# Reading the interface of a minibinder against RimM

Target, ribosome maturation factor RimM from Cytophagales: MNIDSCYKIGLVLKPHGLKGEVTVSIDADCPNDFATLDAVFLSSNERLVPYFIQHVSVRGSKAFVKFEDVDSPEGAEEISKQAIYLPKTARPKSTRGEFYDDEITGFEVIDETAGTLGNVTEVMQAGANRLLVLMQGEKEVLIPVNSPFILSINKSKKRISVDLPEGFLDI

Starting binder, a helical minibinder of 84 residues: SRRKKKEIIRMLAEIRRKLPIVPPEDRRKYRASLSLFGSKFMYGKPYNLDEVIELLKAIIRAIEERDFRRSRELKDELFRLAMQ

The target site combines strands carrying acidic Glu122 and Glu140 and nonpolar Met124, Leu131, Leu142 and Pro144 with a largely hydrophobic surface formed by Pro148, Phe149, Pro165, Phe168 and Ile171. The binder meets it mainly through helix 2, with additional contacts from helices 1 and 4. Below, residues numbered above 84 belong to the target, and all others to the binder.

All structures and binding outcomes here are computed rather than measured. Each round mutates the parent sequence, meaning the best design so far, and is compared with it.

## Round 1: R28M/S39L

Problem: What happens when two polar residues on helix 2 become hydrophobic?

Solution: With R28M/S39L, the modelled interaction gets much weaker. Met28 still touches Met124 but cannot make arginine's salt bridges to Glu122 and Glu140. Leu39 adds Pro165 and Phe168 to serine's contacts with Pro144 and Phe149. Lost charge pairing is a plausible cause, although this round cannot separate the two mutations.

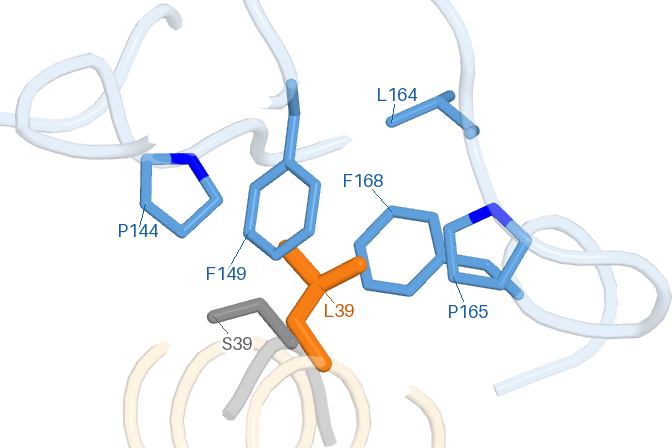
S39L, with the old side chain gray, the new one orange, and target residues including Pro144, Phe149 and Phe168 blue. The close-ups each come from a single predicted structure, whose polar contacts are dashed; the text counts only contacts that most of the models share.

## Round 2: R16F

Problem: How does phenylalanine compare with arginine at position 16 on helix 1?

Solution: R16F comes out far behind in the prediction. Arg16 hydrogen-bonds to the backbone of Glu140 and Ile171, which a phenyl ring cannot do. The variant has no reliable modelled placement, so its contacts are unknown.

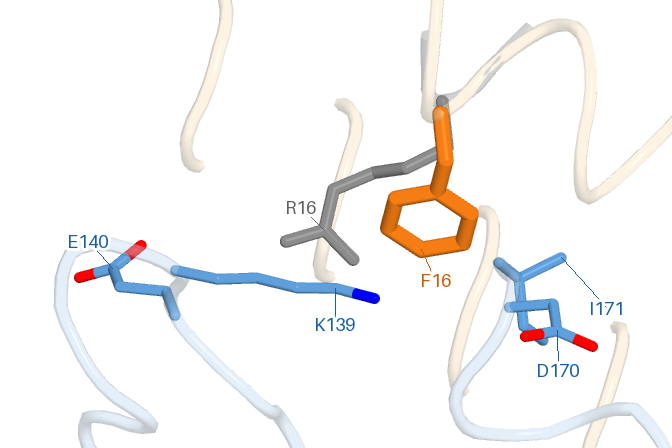
R16F beside target Lys139, Glu140, Asp170 and Ile171.

## Round 3: L12P

Problem: What follows from exchanging Leu12 on helix 1 for proline?

Solution: L12P is expected to hurt greatly. Leu12 rests against Ile171, whereas the proline variant yields no trustworthy complex. Proline lacks a backbone amide hydrogen, so it may distort the helix as well as remove that contact.

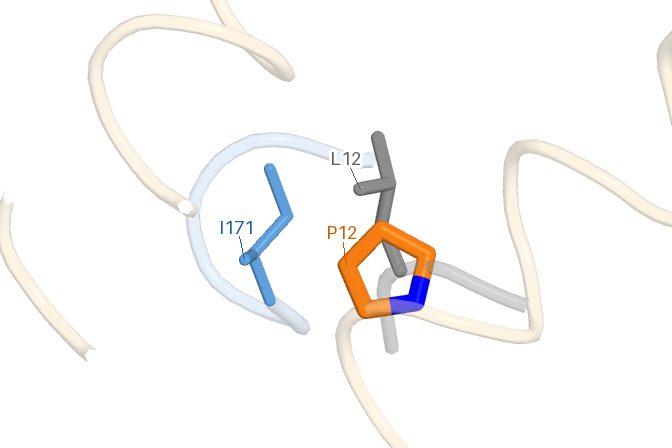
L12P beside target Ile171.

## Round 4: S39F

Problem: What does an aromatic ring do in place of Ser39?

Solution: S39F is far inferior by the score. Phe39 keeps serine's contacts with Pro144 and Phe149 and adds Ser147 and Pro148. These contacts do not explain the decline, though both bulky replacements tried here suggest that space is limited.

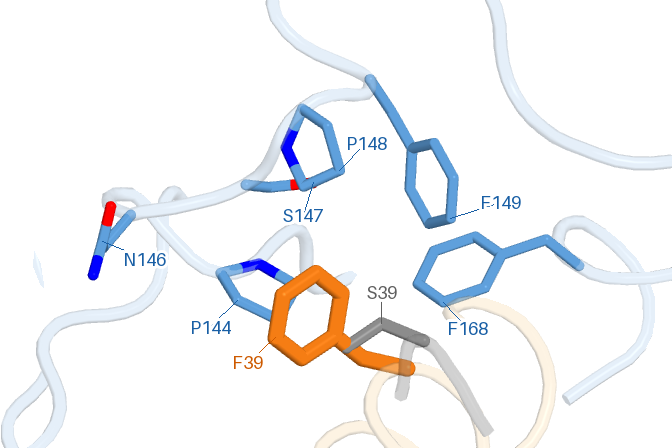
S39F among target Pro144, Ser147, Pro148 and Phe149.

## Round 5: Y43Q

Problem: How does glutamine fare in place of Tyr43 on helix 2?

Solution: Y43Q comes out ahead in the prediction and joins the parent sequence. Tyrosine touches Pro148, while glutamine reaches both Pro148 and Phe149. A slimmer, more flexible side chain may follow this target loop more easily.

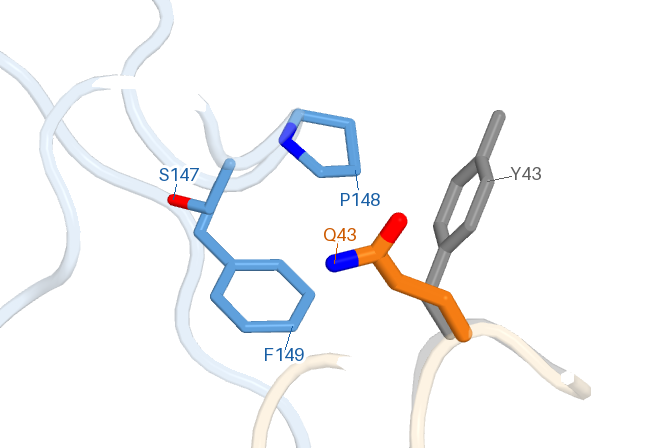
Y43Q beside target Ser147, Pro148 and Phe149.

## Round 6: A13Y

Problem: What is the effect of enlarging Ala13 on helix 1 to tyrosine?

Solution: A13Y makes the modelled interaction weaker. Tyr13 retains alanine's contact with Asp170, touches Ile171 and hydrogen-bonds to the Gly167 backbone. However, Leu12 leaves Ile171, Arg16 loses its bond to Glu140, and Ser35 no longer nestles against Leu142. The ring seems to gain its contacts at the expense of existing ones.

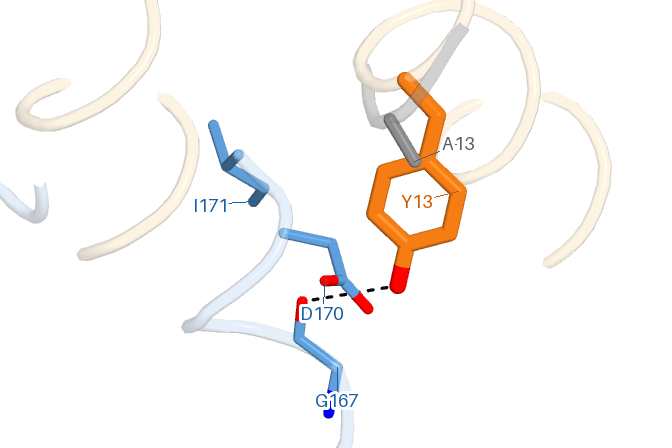
A13Y near target Gly167, Asp170 and Ile171.

## Round 7: L34M/M42V

Problem: On helix 2, what if Leu34 becomes methionine and Met42 becomes valine?

Solution: L34M/M42V falls far behind in the prediction. Met34 settles against Ile171, which leucine only grazes. Val42 keeps methionine's contact with Pro165 but trades Phe168 for Phe149, and Ser35 loses its packing against Leu142. Valine's shorter reach may matter, but neither mutation is tested alone.

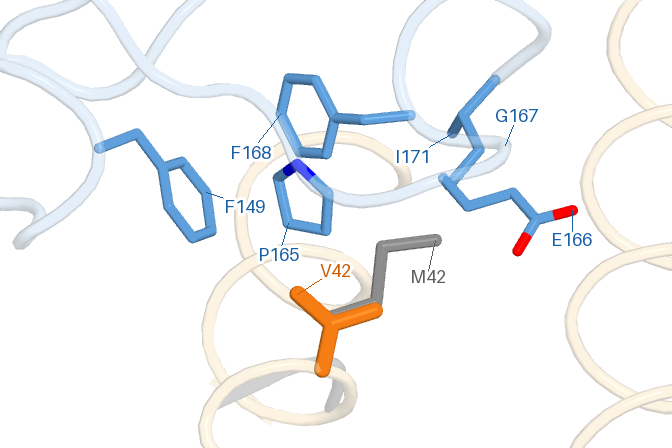
M42V with target Phe149, Pro165 and Phe168.

## Round 8: S35R

Problem: How does the interface respond to arginine in place of Ser35 on helix 2?

Solution: The modelled interaction gets much weaker with S35R. Arg35 preserves serine's backbone hydrogen bond to Leu142, bonds to the Ile171 backbone and touches Phe168. Meanwhile, Arg16 loses Glu140, and Ser39 loses Pro144 and Phe149. A long, charged side chain probably fits poorly in this hydrophobic spot and displaces its neighbours.

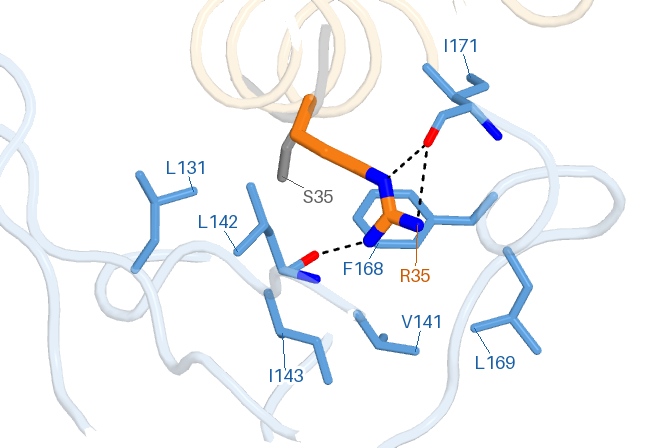
S35R among target Leu131, Leu142, Phe168 and Ile171.

## Round 9: R31H

Problem: What comes of replacing Arg31 on helix 2 with histidine?

Solution: R31H is superior by the score and is carried forward with Y43Q. Arginine's salt bridge to Glu140 gives way to a contact with Leu142 and a hydrogen bond to the Ile171 backbone. Ser35 loses its bond to Leu142, and Ser39 its contact with Phe149. The exchange may be affordable because Arg28 still pairs with Glu140.

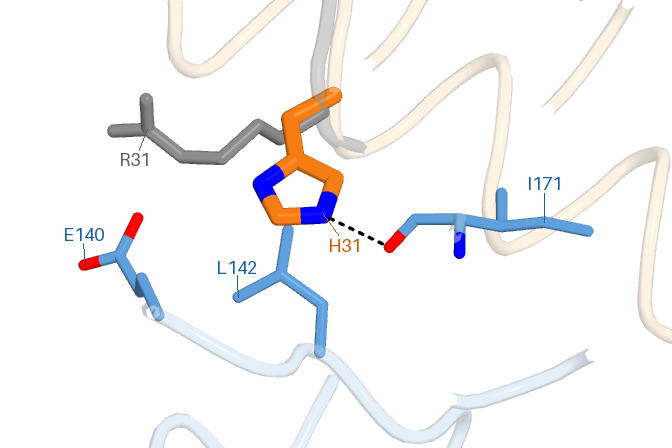
R31H with target Glu140, Leu142 and Ile171.

## Round 10: R16H

Problem: What does the same substitution do at Arg16?

Solution: R16H is expected to hurt considerably. His16 stays against Ile171 and hydrogen-bonds to the backbone of Asp170 and Ile171, but arginine's bond to the Glu140 backbone disappears. Histidine is shorter and mostly neutral, so it may lack the reach or charge for these acidic surroundings.

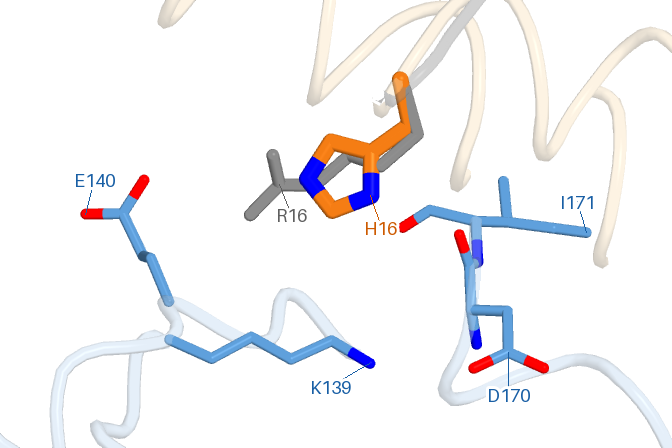
R16H near target Glu140, Asp170 and Ile171.

## Round 11: R16Y

Problem: How does tyrosine, a ring bearing a hydroxyl, perform at position 16?

Solution: By the score, R16Y is far inferior. The predicted complex is too uncertain to show what replaces arginine's contacts with Glu140 and Ile171. A hydroxyl appears to be a poor substitute for the charged guanidinium group.

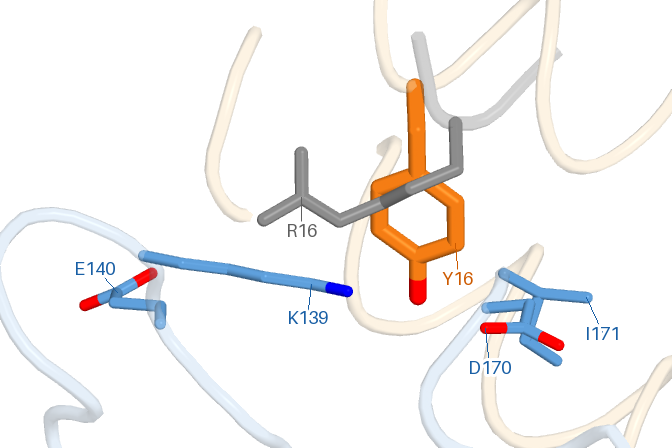
R16Y alongside target Glu140, Asp170 and Ile171.

## Round 12: L12Y

Problem: What happens when tyrosine takes the place of Leu12?

Solution: L12Y lands far behind the parent sequence in the prediction. Leucine lies against Ile171, but the variant cannot be positioned with confidence. Tyrosine is compatible with helices, so its bulk or polarity may be responsible.

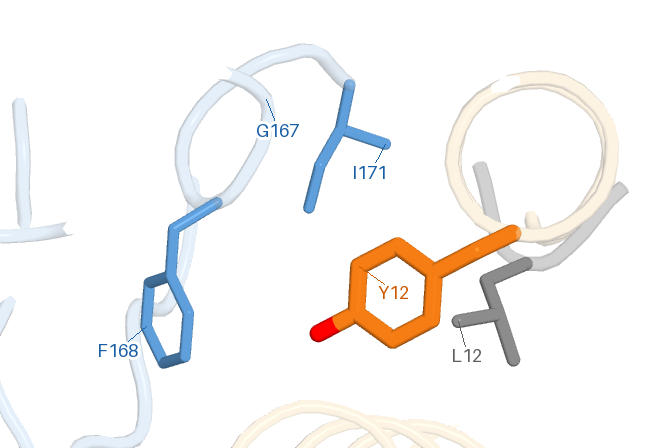
L12Y near target Gly167, Phe168 and Ile171.

## Round 13: R16E

Problem: What is the result of changing Arg16 to glutamate?

Solution: R16E leaves the modelled interaction much weaker, and no dependable arrangement emerges. Glutamate cannot donate arginine's hydrogen bond to the Glu140 backbone, and its negative charge may be repelled by Glu140 and Asp170.

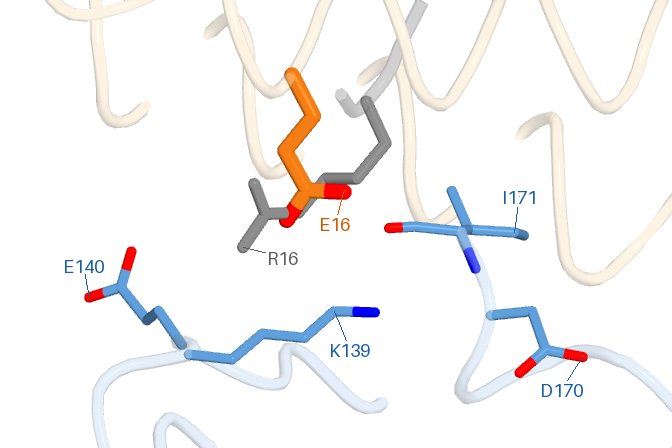
R16E with target Lys139, Glu140, Asp170 and Ile171.

## Round 14: R16M

Problem: How does methionine, also long and flexible, compare with Arg16?

Solution: R16M is expected to hurt badly. Met16 keeps the contact with Ile171 but loses the bond to Glu140. Together with the other replacements here, this suggests that arginine's length, charge and hydrogen bonding work in combination.

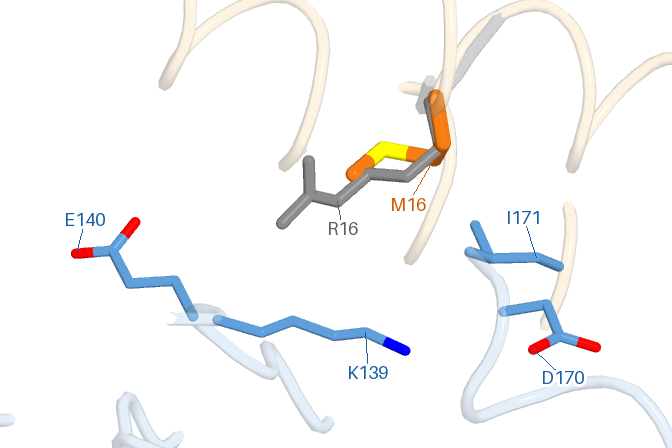
R16M next to target Glu140, Asp170 and Ile171.

## Round 15: R28T

Problem: What does a small polar threonine do in place of Arg28?

Solution: R28T comes out behind in the prediction. Thr28 still touches Met124, but the salt bridges to Glu122 and Glu140 are gone. His31 gains a hydrogen bond to Glu140, apparently without making up the difference.

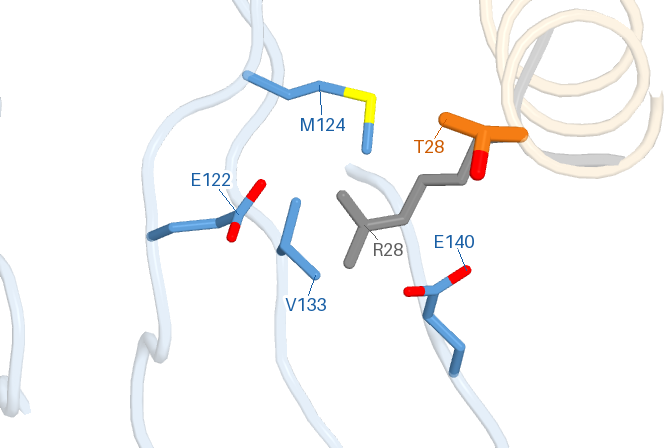
R28T among target Glu122, Met124, Val133 and Glu140.

## Round 16: S35V/G38A

Problem: On helix 2, what if Ser35 becomes valine and Gly38 becomes alanine?

Solution: With S35V/G38A, the modelled interaction gets stronger, and both mutations are kept. Where serine touches only Leu142, Val35 also meets Leu131, Pro144, Phe168 and Ile171. Ala38 rests on Ile171, which glycine scarcely reaches. Elsewhere, Arg16 regains its bond to the Ile171 backbone, Ser39 shifts from Pro144 to Phe149, and Phe79 leaves Ala126. Valine plausibly fills a hydrophobic hollow while alanine steadies the helix, but their contributions cannot be separated.

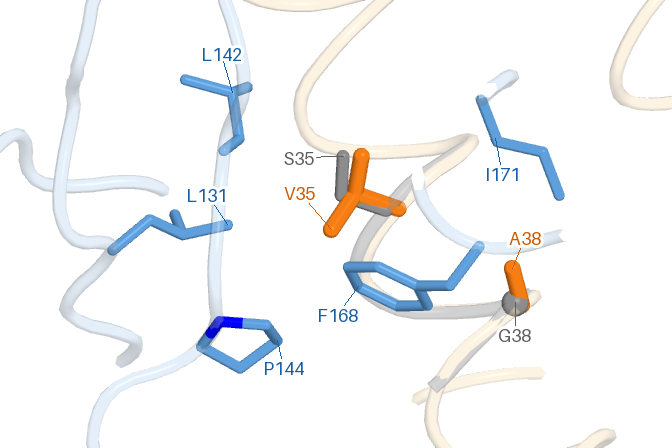
S35V/G38A with target Leu131, Leu142, Pro144, Phe168 and Ile171.

## The resulting design

The best design carries R31H/S35V/G38A/Y43Q. It comes out far ahead of the start in the prediction, and its interface is modelled with confidence.

Final sequence: SRRKKKEIIRMLAEIRRKLPIVPPEDRRKYHASLVLFASKFMQGKPYNLDEVIELLKAIIRAIEERDFRRSRELKDELFRLAMQ

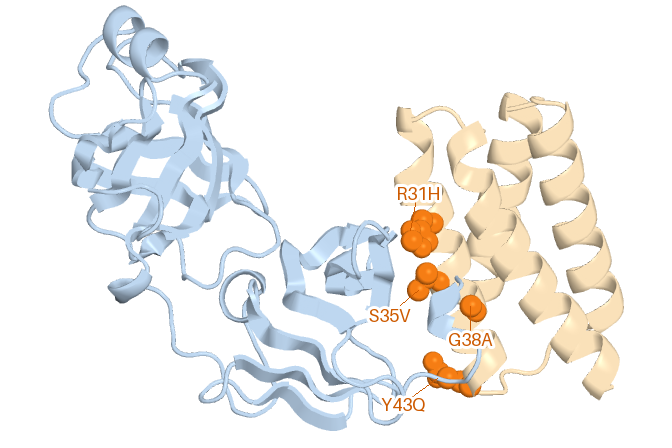
The whole final complex, with the target pale blue, the binder pale orange, and side chains that differ from the start as orange spheres.

## What this target wants from a binder

The predictions favor arginine at two binder positions facing the target's acidic residues. Arg16 bonds to the backbone of Glu140 and Ile171, and every replacement tried falls far behind. Arg28 pairs with Glu122 and Glu140. At position 31, histidine against Leu142 and Ile171 is preferred to another arginine.

Across the hydrophobic surface, they favor nonpolar side chains of modest size: Leu12 against Ile171, and Val35 together with Ala38 at the centre. Met42 is retained against Pro165 and Phe168, though its only test is a double mutation. Leu36 and Met83 also touch the target but are never varied. Beside the target loop holding Pro148 and Phe149, a small Ser39 and a flexible Gln43 are preferred.

The predictions argue against proline or tyrosine at position 12 and bulky residues at 13, 35 and 39. A larger side chain can gain contacts while the design falls behind, so check what its neighbours lose as well.